Fitting a minibinder to a response regulator receiver domain

How does a small helical protein hold a surface that mixes oily patches with charged side chains and exposed backbone? Covering nonpolar atoms is generally favorable, but polar groups that lose their water need new partners. This is the problem posed by the target, a response regulator receiver domain-containing protein from Actinomycetes, where the site consists of a helix and neighboring loops.

Target sequence: MELRCLIVDDSPHFLAAARGLLEREGMRVVAVASNGDDAVRLVVELGPDVTLVDIDLGQESGFDVVRRLTSETGLAPATVIVVSTHAEEDYADRISASRVAGFLPKTRLSVPAIRDVLGLTA

Starting binder, 90 residues: MSRRERRELIDELKVILMLLARAAAEDERVARYYVREISKATTYKGVRRMAERMLREIKFNSEELKKQKDEVLDLLEYYEELLEEDDDDD

The predicted pose of the binder on its target:
Amino acid sequence: MELRCLIVDDSPHFLAAARGLLEREGMRVVAVASNGDDAVRLVVELGPDVTLVDIDLGQESGFDVVRRLTSETGLAPATVIVVSTHAEEDYADRISASRVAGFLPKTRLSVPAIRDVLGLTA
Amino acid sequence: MSRRERRELIDELKVILMLLARAAAEDERVARYYVREISKATTYKGVRRMAERMLREIKFNSEELKKQKDEVLDLLEYYEELLEEDDDDD
């Protein structure tokens, strides 16, 4: 089953690199967003299967964007993965409170890693 | 800028480069080499040196990959002004 992915990150260079890698590994990246407003709009429009949200979105917290996505669009938190250059333990309480599927360090981003966090097996 | 902010920018650059190496290299051994070497680098100059080697060695064969290469070259110029380690060259 092909997963349809939205990536939310305020770095256009990260968005381009992540899209290129994930698509080479066989995931469809249906859109990218650089802020919470665009992310909300795109989730409604496209209905992604997985949404990757950077914790640090500049002027916004990725956790606030997750809260908006779940409350304003009905997106299931279990389909959201938060990503960061920082270690998971820096955010452990907030990750737990957000009820997202999990966390991935950006250096470990891959389609197999995303599937593992979502609890999907081949 | 602070030491923390500098480190964060270096770490962000490393992520972008490691993902690009994995996306662009036709030979997985080449991708693994650059991912490993970039991951080990601890200074901007070390990261830049490995990035420049990677961008020369890997063949960017699609229009999308060529665009990403050009954007990374622009990013390296931007980071050069922000992250260059201060040595008194005088």

Nothing here has been tested at the bench: the structures and all changes in binding are computed predictions.

At the start, the binder's first helix supplies most of the interface, meeting the target helix between His13 and Glu25 and the target loop around Thr107. Its fourth helix reaches target His13 and Ala16. Mutations always refer to the binder, and each variant is built on and compared with the baseline, the best design so far.

Problem. Binder Ala24, in the first helix, grazes target Arg24. What does the much larger side chain of A24W do?

Solution. Predicted affinity is about the same, and the baseline stands. Tryptophan makes no more of target Arg24 than alanine does. Elsewhere, binder Leu20 gains contact with target Ala17 while binder Gln68 loses target Ala16, changes that may offset each other.

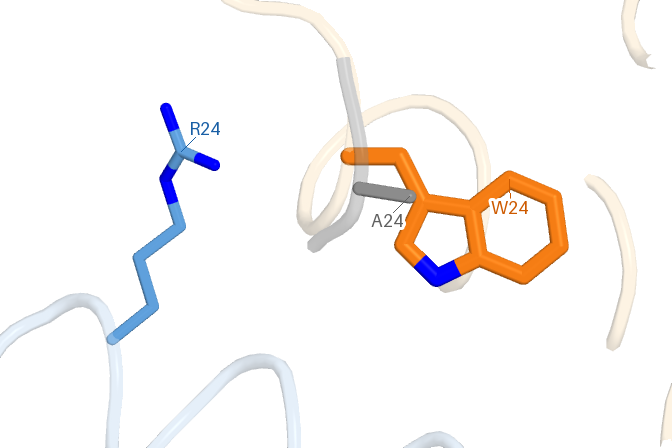
A24W beside target Arg24, with the old side chain in gray, the new one in orange and the target residue in blue. These views use one predicted model apiece and draw its polar contacts as dashes; the discussion ignores those that don't recur across predictions.

Problem. Binder Glu64, in the fourth helix, has no lasting contact with the target. How does E64F fare?

Solution. Predicted affinity is higher, and E64F enters the baseline. The ring lies against target Ala16, Arg19 and Gly20, and binder Ala23 also reaches that glycine. Alanine and glycine leave a shallow stretch on a helix, which a flat, nonpolar ring probably covers well.

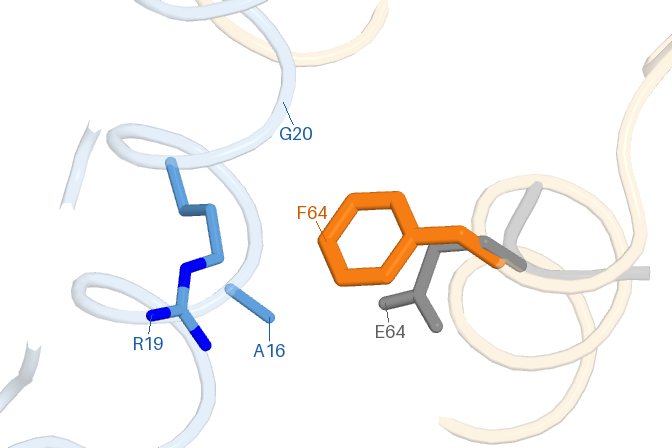
E64F with target Ala16, Arg19 and Gly20.

Problem. What happens when M18E/F64E places glutamates in the first and fourth helices?

Solution. The pair has lower predicted affinity and is dropped. Binder Met18 rests on target Thr107, whereas Glu18 only brushes it, although binder Val15 and Arg22 gain contacts there. Binder Glu64 gives up the ring's contacts and sits near the like charge of target Glu23. Undoing the previous gain probably contributes, and the effect of M18E cannot be separated.

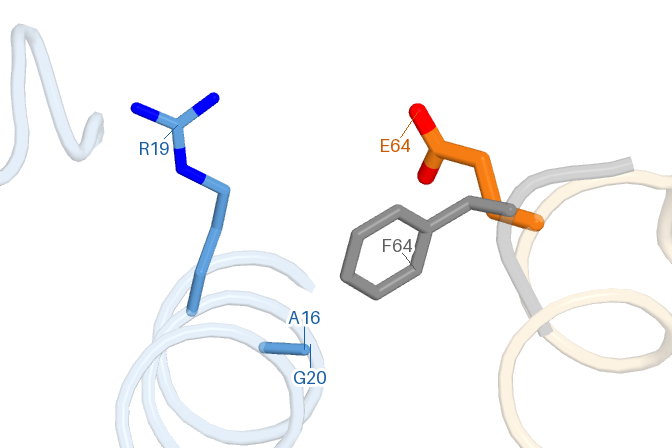
F64E with target Ala16, Arg19 and Gly20.

Problem. What does A24W do with binder Phe64 in place?

Solution. Here it lowers predicted affinity, so Ala24 stays. The tryptophan still only skims target Arg24, and binder Leu20 again gains target Ala17. However, binder Arg22 loses a backbone hydrogen bond to target Arg24, binder Ala23 leaves target Gly20, and binder Phe64 leaves target Ala16. The bulk seems to disturb the fit established with Phe64, so a mutation's effect can depend on its background.

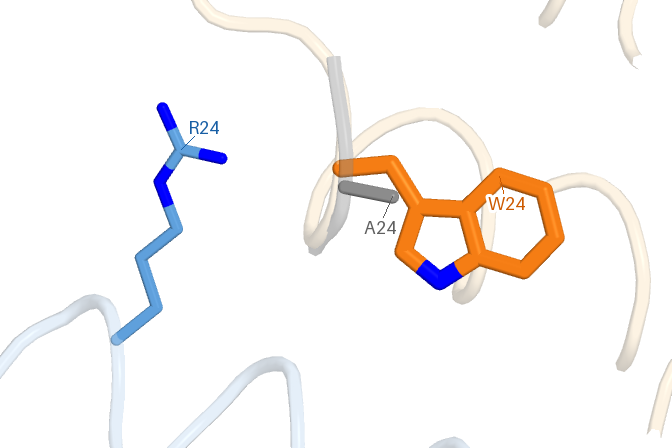
A24W with target Arg24.

Problem. Binder Leu20, in the first helix, lies just within reach of target Ala17. What follows from L20F?

Solution. The variant has higher predicted affinity and becomes the baseline. Phenylalanine covers target Ala16 and Ala17, plausibly because their small methyl groups let a broad ring come close. Elsewhere, binder Val15, Glu71 and Tyr78 gain target Thr107, Ala16 and His13, respectively, while binder Val15, Met18 and Ala23 lose target Phe14, Thr107 and Gly20.

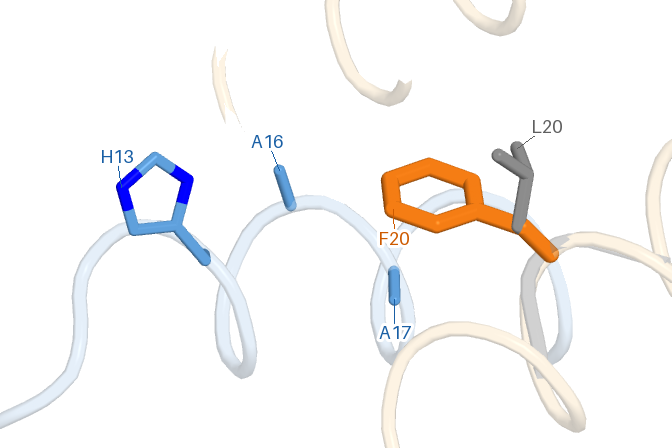
L20F with target His13, Ala16 and Ala17.

Problem. How does R22W, exchanging a charge in the first helix for an aromatic ring, affect the design?

Solution. Predicted affinity is lower, and the arginine is retained. Binder Arg22 leans on target Leu21, forms a salt bridge with target Glu25, and hydrogen bonds to the backbone of target Thr107 and Leu109. Tryptophan manages only glancing contact with target Leu21 and Arg24. Losing the polar network is the likely cost.

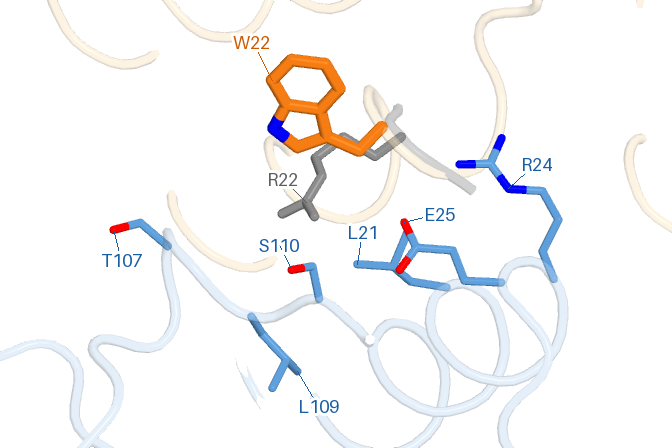
R22W with target Leu21, Arg24, Glu25, Thr107, Leu109 and Ser110.

Problem. What comes of adding a positive charge to a binder loop with A41R?

Solution. Predicted affinity hardly moves, and the mutation is not kept. Neither alanine nor arginine holds a contact with the target from this position, so the charge apparently has no partner there.

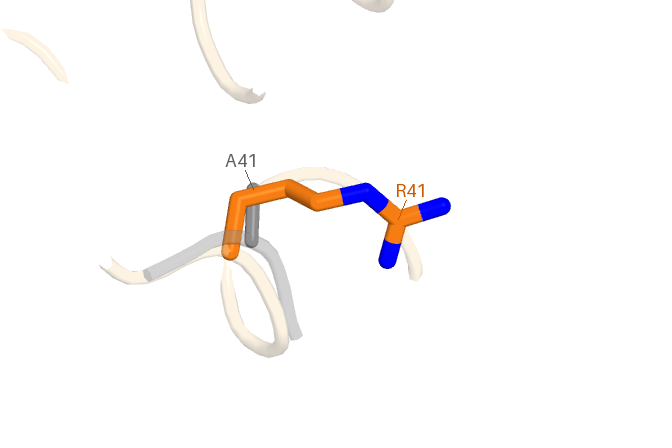
A41R, with no target residue near enough to draw.

Problem. Binder Val15, in the first helix, sits beside target Lys106. What does V15D do?

Solution. Aspartate gives lower predicted affinity, so valine remains. Valine touches target Lys106 and Thr107, but aspartate keeps only the threonine and forms no salt bridge with the lysine. Binder Leu19 also loses target Ala18. The short, charged side chain may shed water here without adequate compensation.

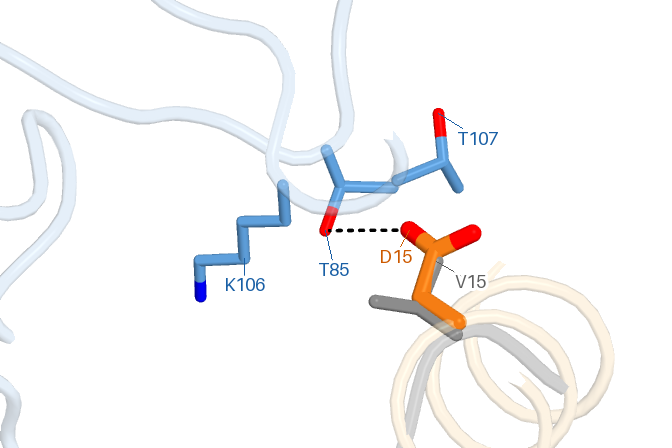
V15D with target Thr85, Lys106 and Thr107.

Problem. In the fourth helix, Q68L/E71D makes one side chain nonpolar and shortens another. What is the result?

Solution. Predicted affinity is higher, and both mutations join the baseline. Binder Leu68 grazes target Gly20 as glutamine does, and binder Asp71 meets target Ala16 as glutamate does. Binder Ala23 regains target Gly20, while binder Leu19 loses target Ala18. These small shifts do not clearly explain the gain.

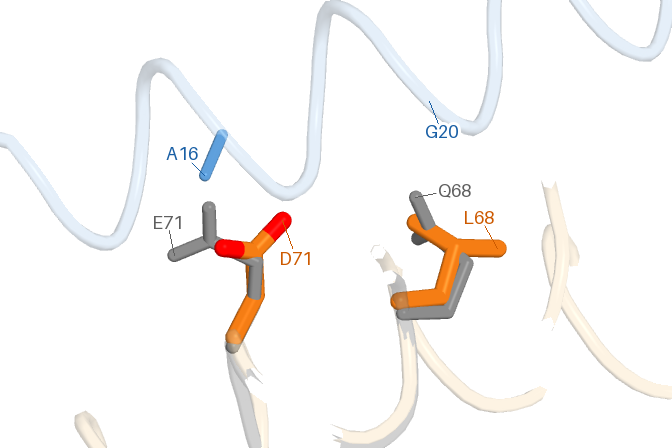
Q68L/E71D with target Ala16 and Gly20.

Problem. What happens if D71E restores the glutamate while binder Leu68 stays?

Solution. There is little change in predicted affinity, and the baseline keeps Asp71. Either acid rests against target Ala16. This points to Q68L as the source of the preceding gain, perhaps because leucine steadies the helix or suits its nonpolar neighbors.

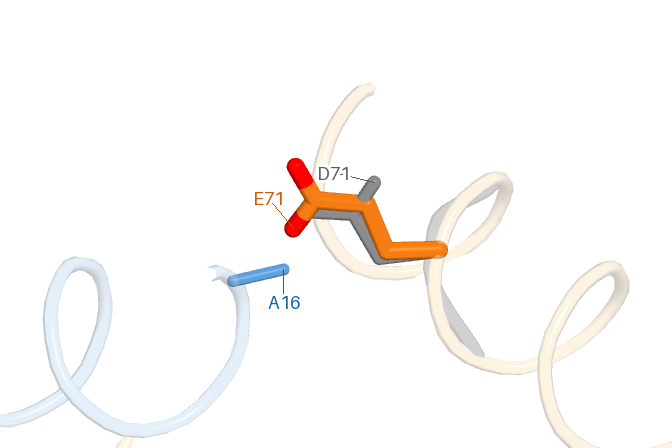
D71E with target Ala16.

Problem. F20V/A25Y shrinks a side chain in the first helix and enlarges one in the following loop. How does it fare?

Solution. Predicted affinity is far lower, and neither mutation is carried forward. Binder Val20 scarcely reaches target Ala17, whereas phenylalanine covers both it and target Ala16. Binder Tyr25 lacks the backbone hydrogen bond that alanine makes to target Arg24. Binder Leu19 gains target Ala18 and Leu21, but binder Ala23 and Asp71 lose target Gly20 and Ala16, respectively. Either mutation, or both, could be responsible.

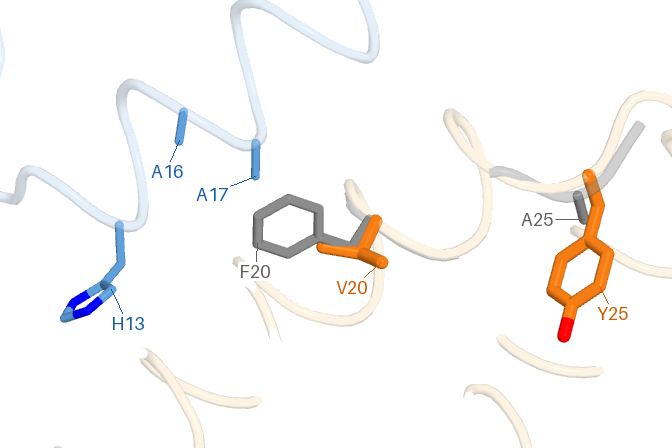
F20V/A25Y with target His13, Ala16 and Ala17.

Problem. What does V15Y do by presenting a large ring to the target's loops?

Solution. Predicted affinity stays about level, so Val15 is kept. Tyrosine preserves the contacts with target Lys106 and Thr107, adds target Phe14 and Thr85, and hydrogen bonds to the lysine. The position evidently has room, but the contacts do not explain why filling it brings no gain.

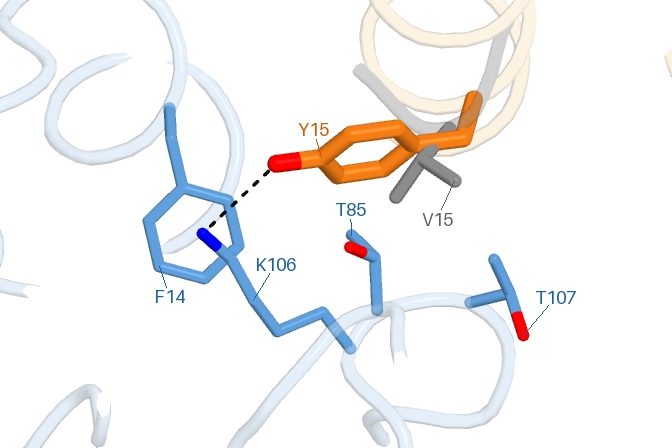
V15Y with target Phe14, Thr85, Lys106 and Thr107.

Problem. How does R22F, with a smaller ring than tryptophan, compare with the baseline?

Solution. It lowers predicted affinity and is set aside. Phenylalanine only brushes target Leu21 and Arg24, and it cannot replace the salt bridge to target Glu25 or the hydrogen bonds to the target loop. The agreement between the two rings suggests that this position depends on arginine's polar tip and reach.

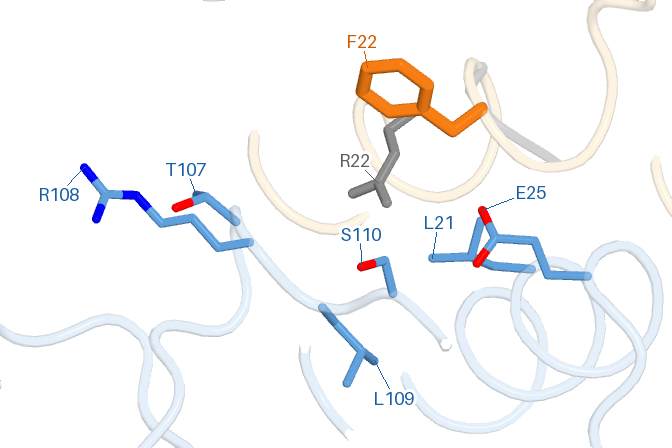
R22F with target Leu21, Glu25, Thr107, Arg108, Leu109 and Ser110.

Problem. What happens when F64Q/L68Y moves the aromatic side chain one turn along the fourth helix?

Solution. The result is lower predicted affinity, leaving the baseline unchanged. Binder Phe64, which by now lies on target Gly20 and Arg24, gives way to a glutamine with no persistent contact. Binder Tyr68 meets target Gly20 more fully than leucine and hydrogen bonds to its backbone. Contacts also shift along the binder's first helix, and binder Asp71 loses target Ala16. The new hydrogen bond apparently cannot offset the losses, though neither mutation is tested alone.

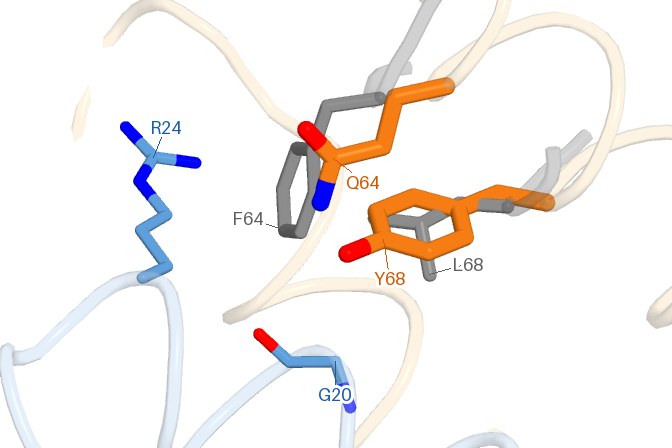
F64Q/L68Y with target Gly20 and Arg24.

Problem. Binder Ala23, in the first helix, faces the target helix. What is the effect of A23R?

Solution. Predicted affinity is far lower, and alanine stays. Arginine keeps alanine's contacts with target Gly20 and Leu21 and its backbone hydrogen bond to target Arg24. The losses lie nearby: binder Phe20 leaves target Ala16 and Ala17, and binder Ala25 loses its hydrogen bond to target Arg24. Binder Val15 and Met18 gain target Phe14 and Thr107, respectively, as if the long side chain tilts the helix out of a close fit.

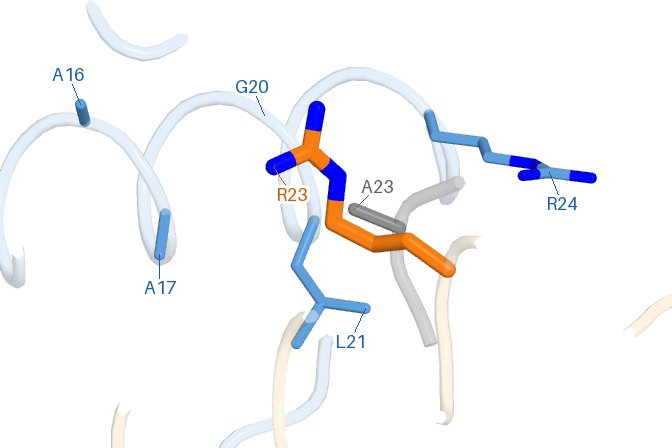
A23R with target Ala16, Ala17, Gly20, Leu21 and Arg24.

Problem. What does a modest increase in size, A24V, do in the first helix?

Solution. Predicted affinity is essentially unchanged, and the baseline holds. Valine, like alanine, only skims target Arg24, consistent with a position at the rim of the interface.

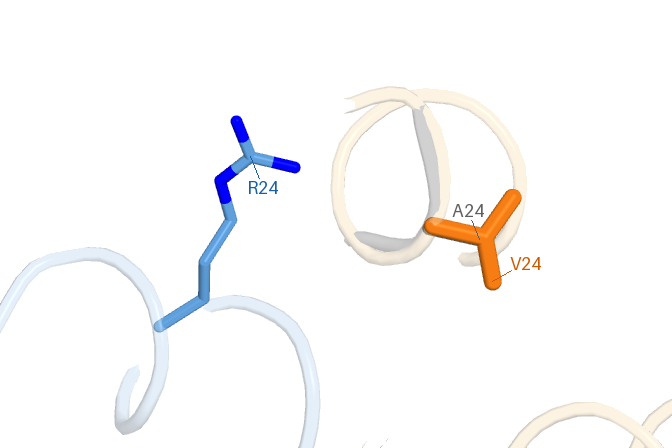
A24V with target Arg24.

The best design overall is L20F/E64F/Q68L/E71D. Its predicted affinity is far higher than that of the starting binder, and its interface is modelled with confidence.

Final sequence: MSRRERRELIDELKVILMLFARAAAEDERVARYYVREISKATTYKGVRRMAERMLREIKFNSEFLKKLKDDVLDLLEYYEELLEEDDDDD

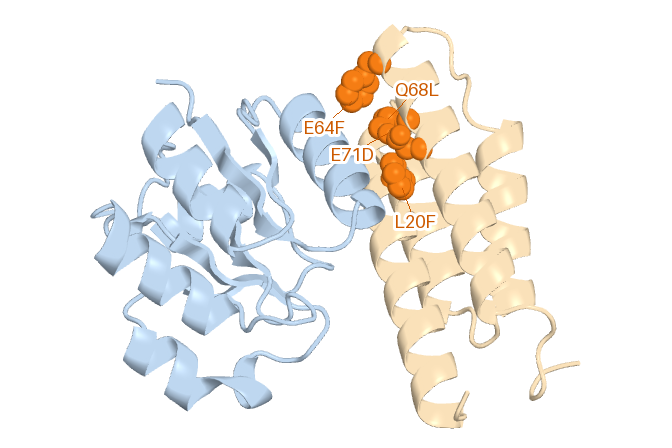
The whole final complex, with the target in pale blue, the binder in pale orange and the side chains that differ from the start as orange spheres.

The predictions favor a binder that covers the small residues of the target helix with broad, nonpolar side chains: binder Phe20 over target Ala16 and Ala17, and binder Phe64 over target Gly20 and Arg24. Leucine appears preferable to glutamine at binder position 68, despite little direct contact. Binder Ile16, Leu19, Leu75 and Tyr78 complete the cover around target His13 and Phe14, though no variant tests them.

On the polar side, the predictions favor arginine at binder position 22, linking target Glu25 with the backbone of target Thr107 and Leu109. They also favor a small side chain at binder position 23, where the backbone of binder Ala23, Ala25 and Glu26 hydrogen bonds to target Arg24. Binder position 15 accepts valine or tyrosine, position 24 alanine or valine, and position 71 either acid. The binder changes they disfavor are aspartate at 15, aromatic rings at 22, arginine at 23, tryptophan at 24 alongside Phe64, and combinations that remove the ring at 20 or 64.